Reading an acidic helical surface: an antibody Fv against RelE from Weissella confusa

One tyrosine stood out in the site studied here, an aromatic ring on a helix crowded with aspartates and glutamates. The helix belonged to the addiction module toxin RelE from Weissella confusa, a member of a family of toxins that block translation by cleaving messenger RNA. The binder was an antibody Fv, a heavy and a light variable domain. Every structure, and every rise or fall reported below, was a computed estimate and not a laboratory measurement.

The target sequence: MEEQLTFPDGLKPVLPNVFLSRVTRFIADNDLKDISEDIYDELEAAVDFLAETNTLPPEYKLHLLVKQPWLGYLEFHLFDDILIIAKYNNRQNTFKFLWIKTHEELHDGNIE

The starting heavy and light chains: VH: QVQLQHSGGGLEQPGGSLRISCAASGFDLDIFAMSWVRQAPGKGLQWVSTIRRIGGSTHYADSVRGRFTVSRDTSKNMVYLQMNSLRVEDTALYYCVKLGSLSDFWGQGTLVTVSS VL: DIQMTQSPATLSVSPGETVTLSCRASQSVSNKLAWYRHKAGQAPMILVSGASNLASGAPARFSGSGYGTEFTLTITSLQSEDFAVYYCLQYNSRSYTFGQGTKVEVK

Predicted starting complex, target first:
């Protein structure tokens, strides 16, 4: 049984404007306009779970990435091929959303 | 401490318009979706509308679509419901609330009465 | 809109009993289902979200289960504050829907 990542109480989800811009561009680049509302719904659900339970339900498959260039980042699934890349800051107890990518885009990897 | 302060309710005639509002404190509207829920006298809870944080989309129950508009002003931490073409069946106690969370936040609501 | 049907409409029971309330959706809502307790003169109180996740501040005697179209709320050892109306809410679609409510009243 895979152990679920859990964070200290008071976890703060952070959605920077640059991340929100990346979501808009991701939807356009991947021709996903027809499911854009479903993507937004699932992002908000993930934010609600993180803020209220300090973790995500198991179906999101939250885990640490262990390969370059993503070593030390977190990943979870909104859908089968729609991935969120995030970073946890233990000093501030924040869960910062950074990228939205497909598996293929993740392997092409630019980490800046 | 989270608080939701409602205002703008009152009496209106059918066909009239009214705007109700909700001021949040201790709660950042930039992060969470907010909903309007109403309860008519002697009736159950009815979802009215939701405004989403991500993407900014708005959603409405069939009974109010085209007549009501939900909006927000994040600089004032406010949510609004503009109600046009009011009908008698819109008479209810209106709440703004965060639904579907493990901790919900409700205020006292504001009463809207529509009668001739 | 997705229709949410609750049963029974009214339940007459004694304190200390265990009860099970049902909620059925007209189409799948996955696990996006919440349960509320609503006592007259008070704001609704969330009990369960995500079908089975006990809400912060909800008593441990409440438990939820289900997925898709069929959901239940179980209350073990009913207390005086539990005589109230219970609502299920689906939040899976872009429009949300409450059930019509189940009234739990003292026998």
């Amino acid at each position: 049984m895979e152990e679920q990542l859990t964070f200290p109480d008071g976890l703060k989800p952070v959605l920077p404007n640059v991340f929100l811009s990346r979501v808009t561009r991701f939807i356009a680049d991947n021709d996903l306009k027809d499911i854009s509302e479903d993507i937004y719904d699932e992002l908000e659900a993930a934010v609600d779970f993180l803020a209220e339970t300090n973790t995500l339900p198991p179906e999101y498959k939250l885990h640490l990435l262990v390969k370059q260039p993503w070593l030390g980042y977190l990943e979870f699934h909104l859908f089968d091929d729609i991935l969120i890349i995030a970073k946890y800051n233990n000093r501030q107890n924040t869960f910062k959303f950074l990228w939205i990518k497909t598996h293929e885009e993740l392997h092409d990897g630019n980490i800046e | 401490q989270v608080q939701l302060q409602h205002s703008g309710g009152g009496l209106e005639q059918p066909g009239g318009s009214l705007r109700i509002s909700c001021a949040a404190s201790g709660f950042d509207l930039d992060i969470f979706a907010m909903s309007w829920v109403r309860q008519a006298p002697g009736k159950g809870l009815q979802w009215v509308s939701t405004i989403r944080r991500i993407g900014g989309s708005t959603h409405y129950a069939d009974s109010v679509r085209g007549r009501f508009t939900v909006s927000r002003d994040t600089s004032k931490n406010m949510v609004y419901l503009q109600m046009n073409s009011l009908r008698v069946e819109d008479t209810a106690l209106y709440y703004c609330v965060k639904l579907g969370s493990l901790s919900d936040f409700w205020g006292q609501g504001t009463l809207v009465t529509v009668s001739s | 809109d997705i229709q949410m049907t609750q049963s029974p409409a009214t339940l007459s029971v004694s304190p200390g009993e265990t009860v099970t309330l049902s909620c059925r959706a007209s189409q799948s809502v996955s696990n996006k289902l919440a349960w509320y307790r609503h006592k007259a003169g008070q704001a609704p109180m969330i009990l369960v979200s995500g079908a089975s996740n006990l809400a912060s501040g909800a008593p441990a005697r409440f438990s939820g289960s289900g997925y898709g179209t069929e959901f239940t709320l179980t209350i073990t050892s009913l207390q005086s504050e539990d005589f109230a109306v219970y609502y299920c809410l689906q939040y899976n679609s872009r429009s949300y829907t409450f059930g019509q409510g189940t009234k739990v009243e003292v026998k």

Antibody residues were numbered straight along each chain, not by an antibody scheme. The tyrosine was Y40 of the target. Around it lay E37, D38, D41, E42, E44, D48 and E52, all acidic, while P13, L15, L20, L43 and V47 offered greasy patches. In the starting model, heavy I54 in CDR-H2 covered L15, Y40 and L43, and heavy I31 in CDR-H1 sat against V47. Heavy R52 paired with D41 and E44, heavy K98 with D48 and E52, light K32 with E42, and light R94 with D38. Each trial below edited the working design, the best one so far.

Trial 1 made two edits in CDR-H3, K to T at heavy position 98 and L to Y at heavy position 102. The old K98 formed salt bridges with the target's D48 and E52, and L102 lay against E52. The double edit underperformed the working design in silico, so the starting design stayed in place. Neither new side chain was placed with confidence, so its contacts could not be read. Losing the positive charge of K98 beside two acids was a plausible cost.

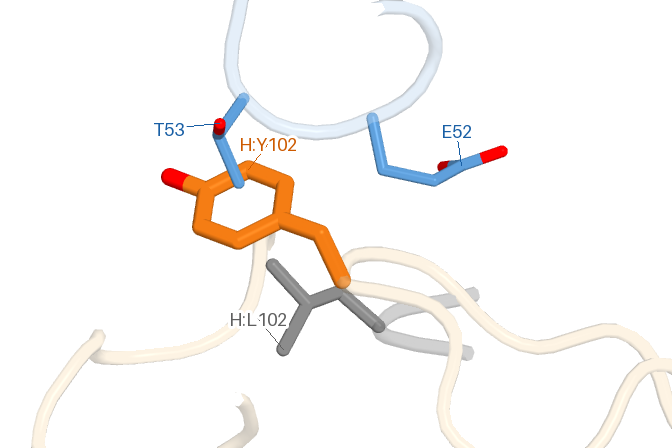
Close-up of heavy L102Y, with the old side chain in gray, the new one in orange and target residues E52 and T53 in blue. The close-ups each come from a single predicted structure, whose polar contacts are dashed; the text counts only contacts that most of the models share.

Trial 2 combined F to R at heavy position 32, in CDR-H1, with S to K at light position 93, in CDR-L3. F32 packed against the target's D48 and A51, while S93 had no steady contact. In the prediction the pair came out far ahead, and both edits were carried forward. R32 still covered D48 and A51, reached E52, and formed salt bridges with D48 and E52. K93 packed on E37, paired with D38, and made a hydrogen bond to D41 through its backbone. Two new positive charges facing acids probably helped, though the trial could not divide the credit.

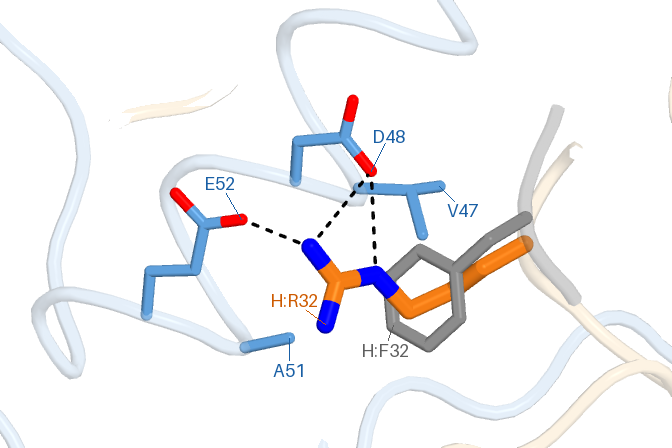
Close-up of heavy F32R, with target residues V47, D48, A51 and E52.

Trial 3 returned to CDR-H3 with K to R at heavy position 98 and L to D at heavy position 102. In the working design K98 now paired with D48 alone, and L102 packed on F49 while its backbone bonded to E52. By the score the new version was far inferior, and the working design was kept. R98 switched its salt bridge to E52, and D102 brought a negative charge close to that same glutamate. Repulsion there may have contributed, and heavy I31 also lost its packing on P13 and L15.

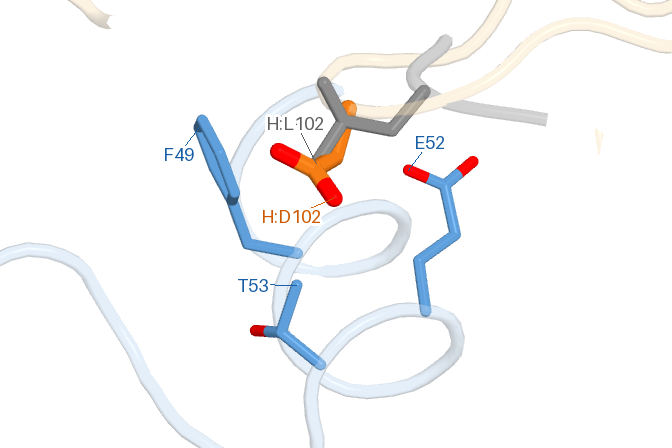
Close-up of heavy L102D, with target residues F49, E52 and T53.

Trial 4 edited two neighbors in CDR-L3, K to R at light position 93 and R to V at light position 94. K93 held E37, D38 and D41 as described, and R94 packed on E37. The result was inferior by the score, and neither edit was kept. R93 retained the salt bridge with D38 but lost the other two contacts, and V94 touched nothing steadily. Charge at position 93 survived, so the thinner contact with E37 and D41 was the likelier cost.

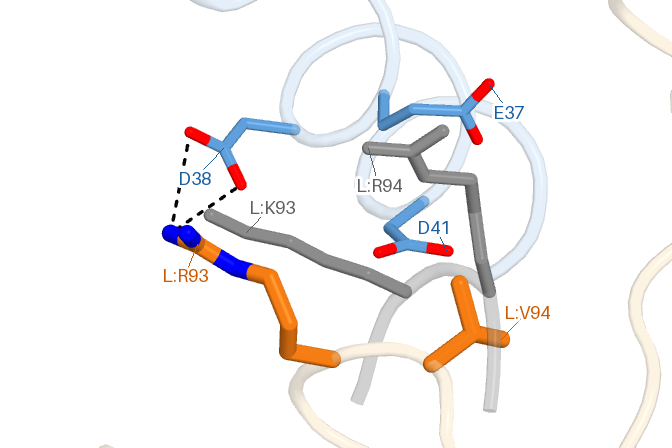
Close-up of light K93R and R94V, with target residues E37, D38 and D41.

Trial 5 paired I to L at heavy position 31 with R to K at heavy position 52. I31 packed on the target's P13, L15 and V47, and R52 bridged D41 and E44. Compared with the working design, this version came out behind in the prediction and was set aside. L31 only grazed its three old neighbors, and K52 kept D41 but lost E44. One fewer salt bridge and a looser greasy contact could both have mattered.

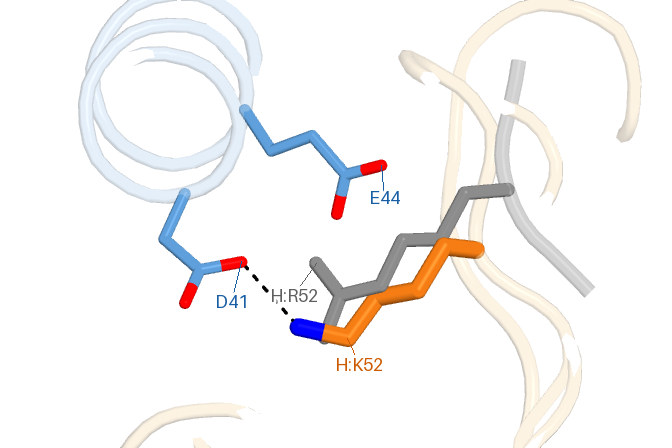
Close-up of heavy R52K, with target residues D41 and E44.

Trial 6 put V in place of I at heavy position 31 and F in place of G at heavy position 55, in CDR-H2. I31 filled the P13, L15 and V47 patch, whereas G55 made only slight contact with Y40. In silico the pair underperformed by a wide margin, leaving the working design unchanged. F55 did find hydrophobic company in L20, V23 and Y40, but the smaller V31 made only faint contact with P13 and V47. The new aromatic packing evidently did not make up for whatever was lost.

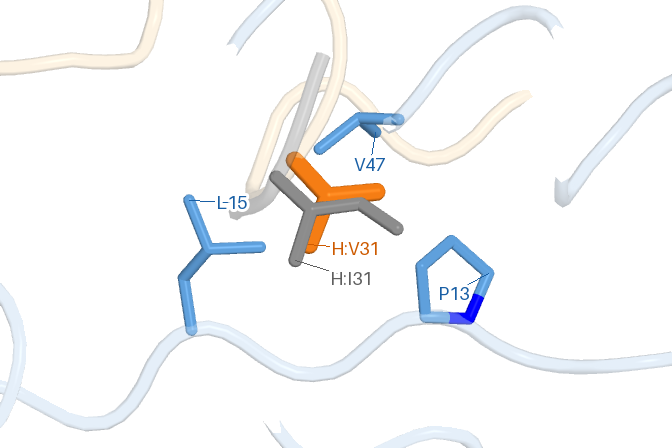
Close-up of heavy I31V, with target residues P13, L15 and V47.

Trial 7 changed two adjacent CDR-H1 residues, I to D at heavy position 31 and R to F at heavy position 32. The first sat on the P13, L15 and V47 patch; the second packed on D48, A51 and E52 and bridged both acids. The working design remained far superior by the score. Neither replacement had a trustworthy position in the model. The edits put a negative charge at a greasy patch and took a positive one away from two acids, which probably hurt on both counts.

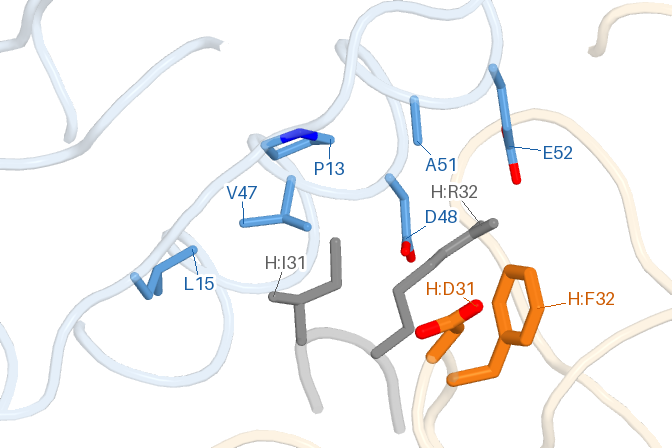
Close-up of heavy R32F and I31D, with target residues P13, L15, V47, D48, A51 and E52.

Trial 8 brought serine to both chains, I to S at heavy position 31 and K to S at light position 93. I31 touched P13, L15 and V47, and K93 touched E37, D38 and D41. The double serine version came out behind in the prediction, and the working design stood. S31 kept only L15, and S93 kept only the backbone hydrogen bond to D41. The small polar side chains gave up greasy surface on one side and a salt bridge on the other.

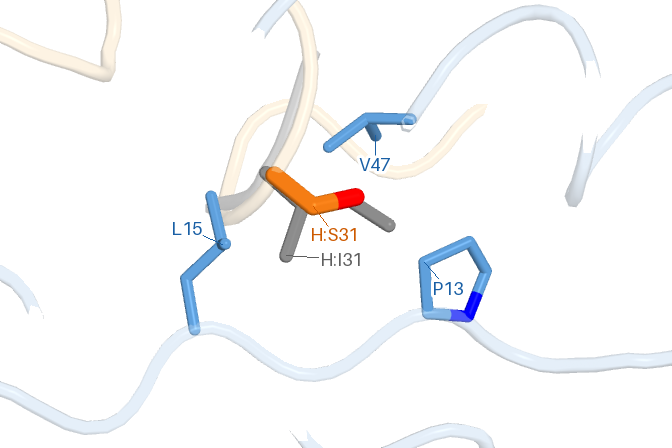
Close-up of heavy I31S, with target residues P13, L15 and V47.

Trial 9 edited CDR-H2 with R to Y at heavy position 53 and G to R at heavy position 55. R53 hydrogen-bonded to N17 and packed on L20, while G55 just brushed Y40. This version was inferior by the score and was not adopted. Y53 made only passing contact with L15, E44 and V47, and R55 packed on Y40 without gaining a salt bridge. Losing the N17 hydrogen bond was one likely cost.

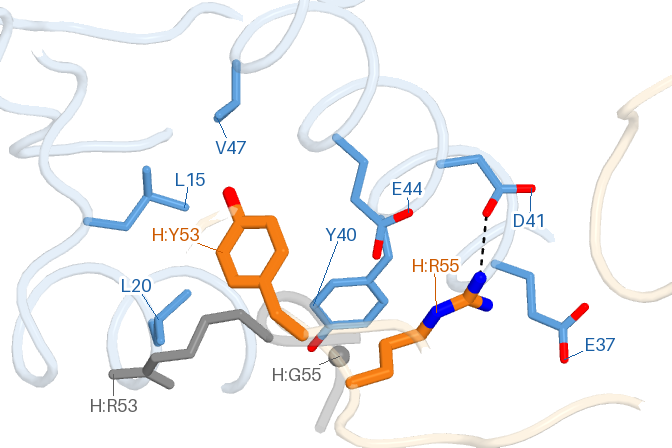
Close-up of heavy R53Y and G55R, with target residues L15, L20, E37, Y40, D41, E44 and V47.

Trial 10 joined A to I at heavy position 33, in CDR-H1, with S to T at heavy position 101, in CDR-H3. A33 lightly touched E44, and S101 hydrogen-bonded to E52. The edited design underperformed in silico by a large margin, and the working design held. I33 packed on E44, a greasy side chain against a charged one, and T101 packed on D48 without the old hydrogen bond. Heavy R32 also lost its packing on A51 and E52, perhaps because the bulkier neighbor disturbed it.

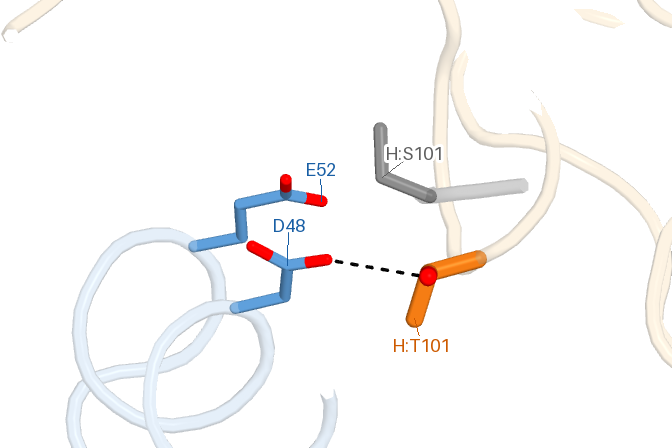
Close-up of heavy S101T, with target residues D48 and E52.

Trial 11 tested R to K at heavy position 32 together with R to N at light position 94. R32 bridged D48 and E52 and packed on both and on A51, and R94 lay on E37. Far behind in the prediction, the pair was dropped. K32 kept the positive charge but only the salt bridge with D48, and N94 barely met E37. Charge alone apparently did not replace the arginine's broader contact, although the light-chain edit left this uncertain.

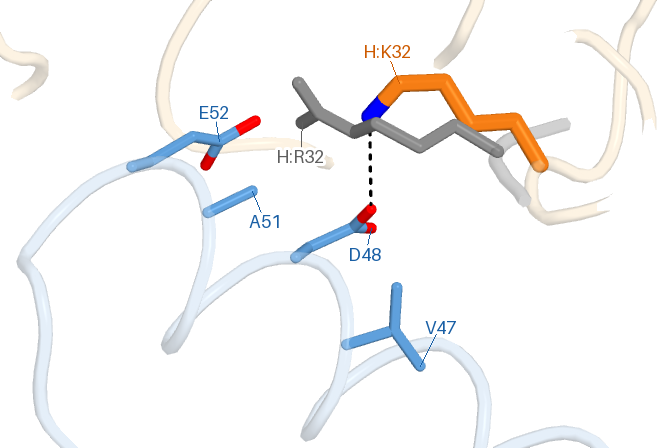
Close-up of heavy R32K, with target residues V47, D48, A51 and E52.

Trial 12 set Y at heavy position 32 in place of R and P at heavy position 103 in place of S. R32 held D48, A51 and E52, while S103 made slight contact with E52. The outcome was far inferior by the score, and nothing was carried forward. Y32 skimmed D48 and A51 with no salt bridge, and P103 still made only slight contact. L102 lost both its packing on F49 and its backbone hydrogen bond to E52. The missing positive charge was a likely part of the damage.

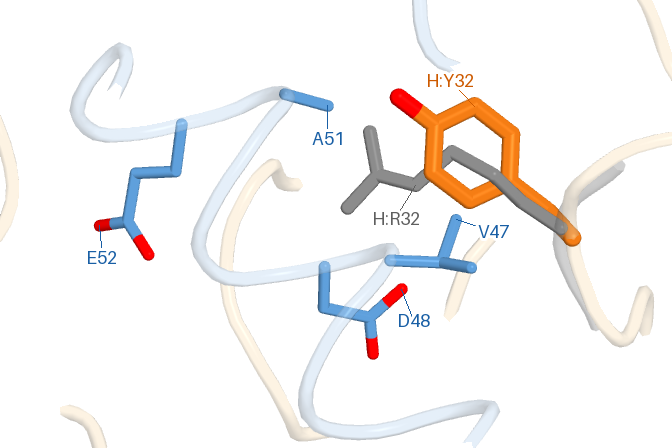
Close-up of heavy R32Y, with target residues V47, D48, A51 and E52.

Trial 13 took CDR-H1 again, with I to S at heavy position 31 and R to F at heavy position 32. I31 covered P13, L15 and V47, and R32 bridged D48 and E52. The working design outperformed this version in silico by a wide margin. S31 made a hydrogen bond to the backbone of P13 but no longer packed on the patch, and F32 packed on V47 and A51 without pairing with either acid. Lost hydrophobic cover and lost charge both fit the result.

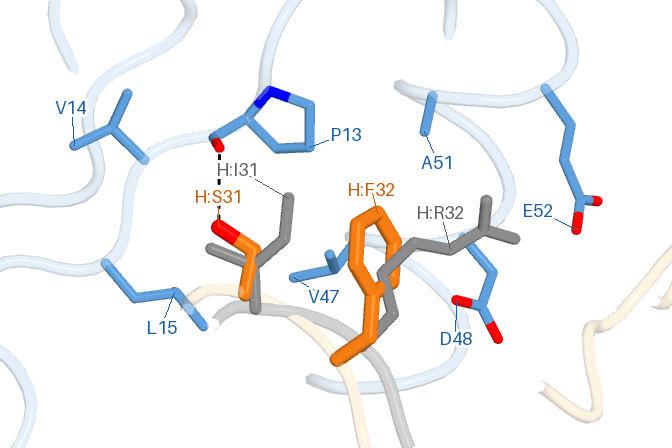
Close-up of heavy R32F and I31S, with target residues P13, V14, L15, V47, D48, A51 and E52.

Trial 14 edited CDR-H3 with S to A at heavy position 101 and S to E at heavy position 103. S101 hydrogen-bonded to E52, and S103 hardly met that residue. This pair was superior by the score, and both edits entered the working design. A101 packed on D48, while E103 packed on E52 despite placing one negative charge near another. The contacts did not explain the gain, since a hydrogen bond was lost and like charges were brought together.

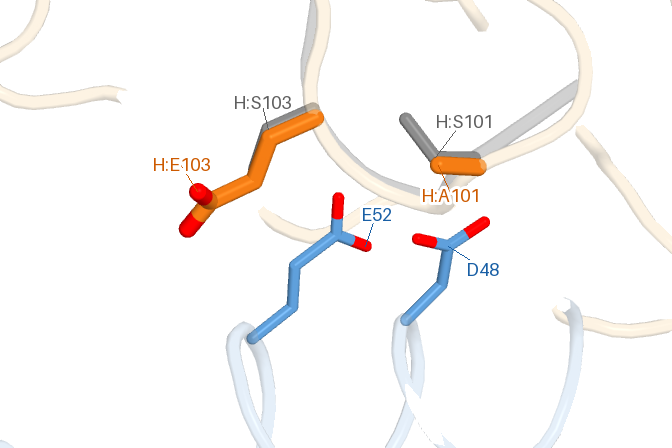
Close-up of heavy S101A and S103E, with target residues D48 and E52.

Trial 15 edited the new working design with I to V at heavy position 31 and K to R at heavy position 98. I31 here packed on P13 and L15, and K98 bridged E44 and D48. The result fell far behind in the prediction, so both edits were discarded. V31 touched only V47, and lightly, while R98 paired with E52 instead of its two former partners. The swap preserved the charge at 98 but not its pairing, and that may have cost as much as the smaller side chain at 31.

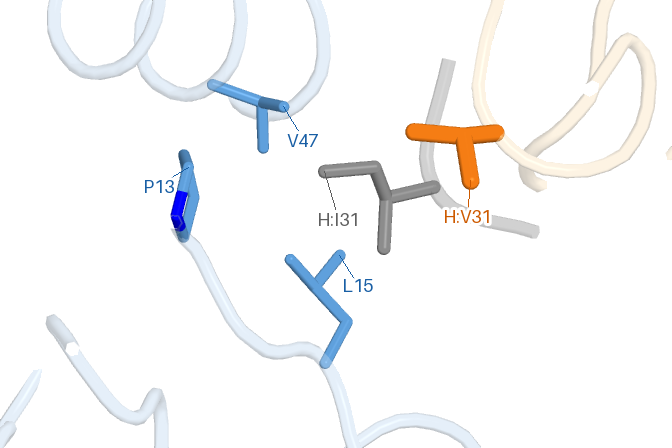
Close-up of heavy I31V, with target residues P13, L15 and V47.

Trial 16 worked in CDR-L3, with N to D at light position 92 and R to G at light position 94. N92 grazed D41, and R94 packed on E37. The new version outperformed the working design in silico, and both edits were kept. D92 sat near D38 and D41, an unfavorable match of charge, and G94 scarcely touched E37 and D41. Elsewhere, heavy R52 gained a salt bridge with E37 and packing on Y40, and I31 packed on V47. Those gains may have outweighed the local losses, but what caused them was not clear.

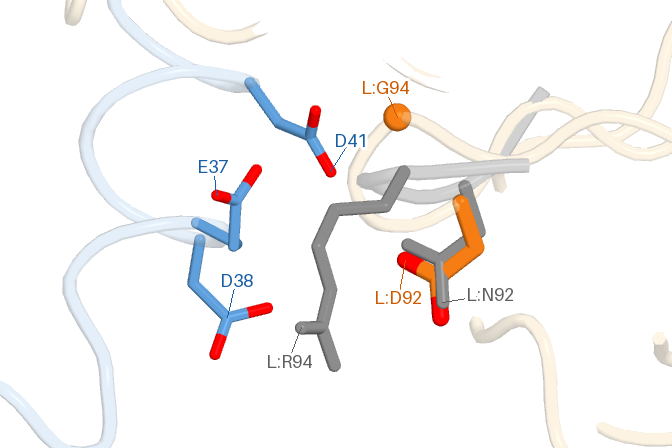
Close-up of light N92D and R94G, with target residues E37, D38 and D41.

Trial 17 turned to CDR-H2, with I to F at heavy position 54 and G to K at heavy position 55. I54 packed on L15, L20, Y40, L43 and E44, and G55 only brushed Y40. By the score this version was far inferior, and the working design stayed. F54 kept L20, Y40 and L43 but lost L15 and E44, and K55 found no steady partner. The larger ring seemed to fit the pocket less completely than isoleucine.

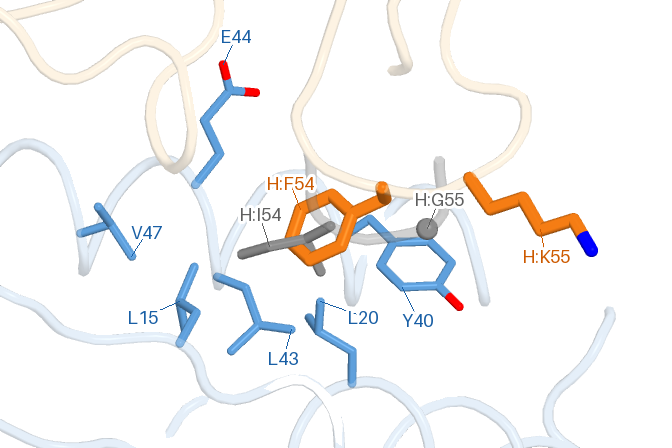
Close-up of heavy I54F and G55K, with target residues L15, L20, Y40, L43, E44 and V47.

Trial 18 combined I to L at heavy position 31 with L to S at heavy position 102. I31 packed on P13, L15 and V47; L102 packed on F49, with its backbone bonded to E52. The pair underperformed in silico by a large margin and was not kept. Both new residues held the same listed contacts, but R52 lost its packing and salt bridge with E44. That loss could account for some of the drop, though the contacts did not show what set it off.

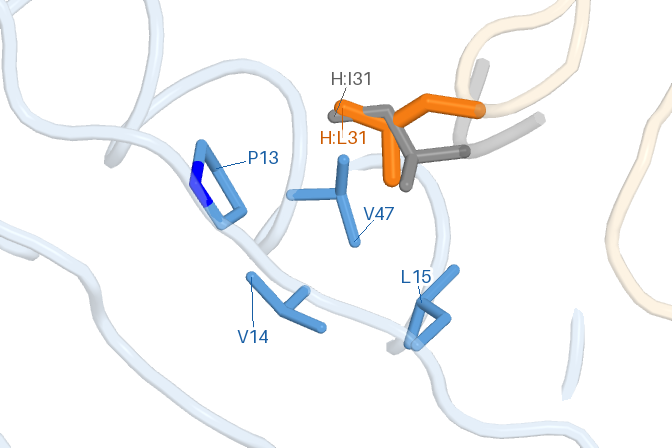
Close-up of heavy I31L, with target residues P13, V14, L15 and V47.

The best design overall was therefore the one from trial 16, predicted to be far better than the start. It carried heavy R32, A101 and E103 and light D92, K93 and G94.

The final heavy and light chains: VH: QVQLQHSGGGLEQPGGSLRISCAASGFDLDIRAMSWVRQAPGKGLQWVSTIRRIGGSTHYADSVRGRFTVSRDTSKNMVYLQMNSLRVEDTALYYCVKLGALEDFWGQGTLVTVSS VL: DIQMTQSPATLSVSPGETVTLSCRASQSVSNKLAWYRHKAGQAPMILVSGASNLASGAPARFSGSGYGTEFTLTITSLQSEDFAVYYCLQYDKGSYTFGQGTKVEVK

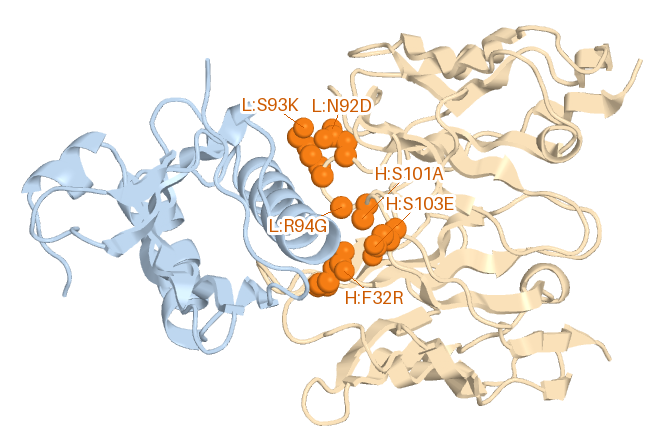
The whole final complex, with the target in pale blue, the binder in pale orange and the side chains that differ from the start as orange spheres.

Taken together, the predictions favored a binder that set positive charge against the acids and compact greasy side chains against the patches between them. At heavy 32 they favored arginine, reaching D48 and E52; phenylalanine, tyrosine and lysine all fell far short there, always alongside a second edit. Lysine was favored at heavy 98, where threonine and arginine both lost, and at light 93, where arginine and serine did. Heavy R52 was best left as arginine, on the evidence of one paired trial. Isoleucine was favored at heavy 31, against P13, L15 and V47, since leucine, valine, serine and aspartate all came out behind, though never tested alone. Isoleucine at heavy 54 and leucine at heavy 102 also held their places, with the same doubt. Heavy 55 was best left as glycine, as phenylalanine, arginine and lysine each sat in a losing pair. The advice on acids was less tidy. Aspartate at heavy 31 or 102 went with large losses, yet E103 and D92 arrived in winning pairs, so extra negative charge near this surface called for caution rather than a ban.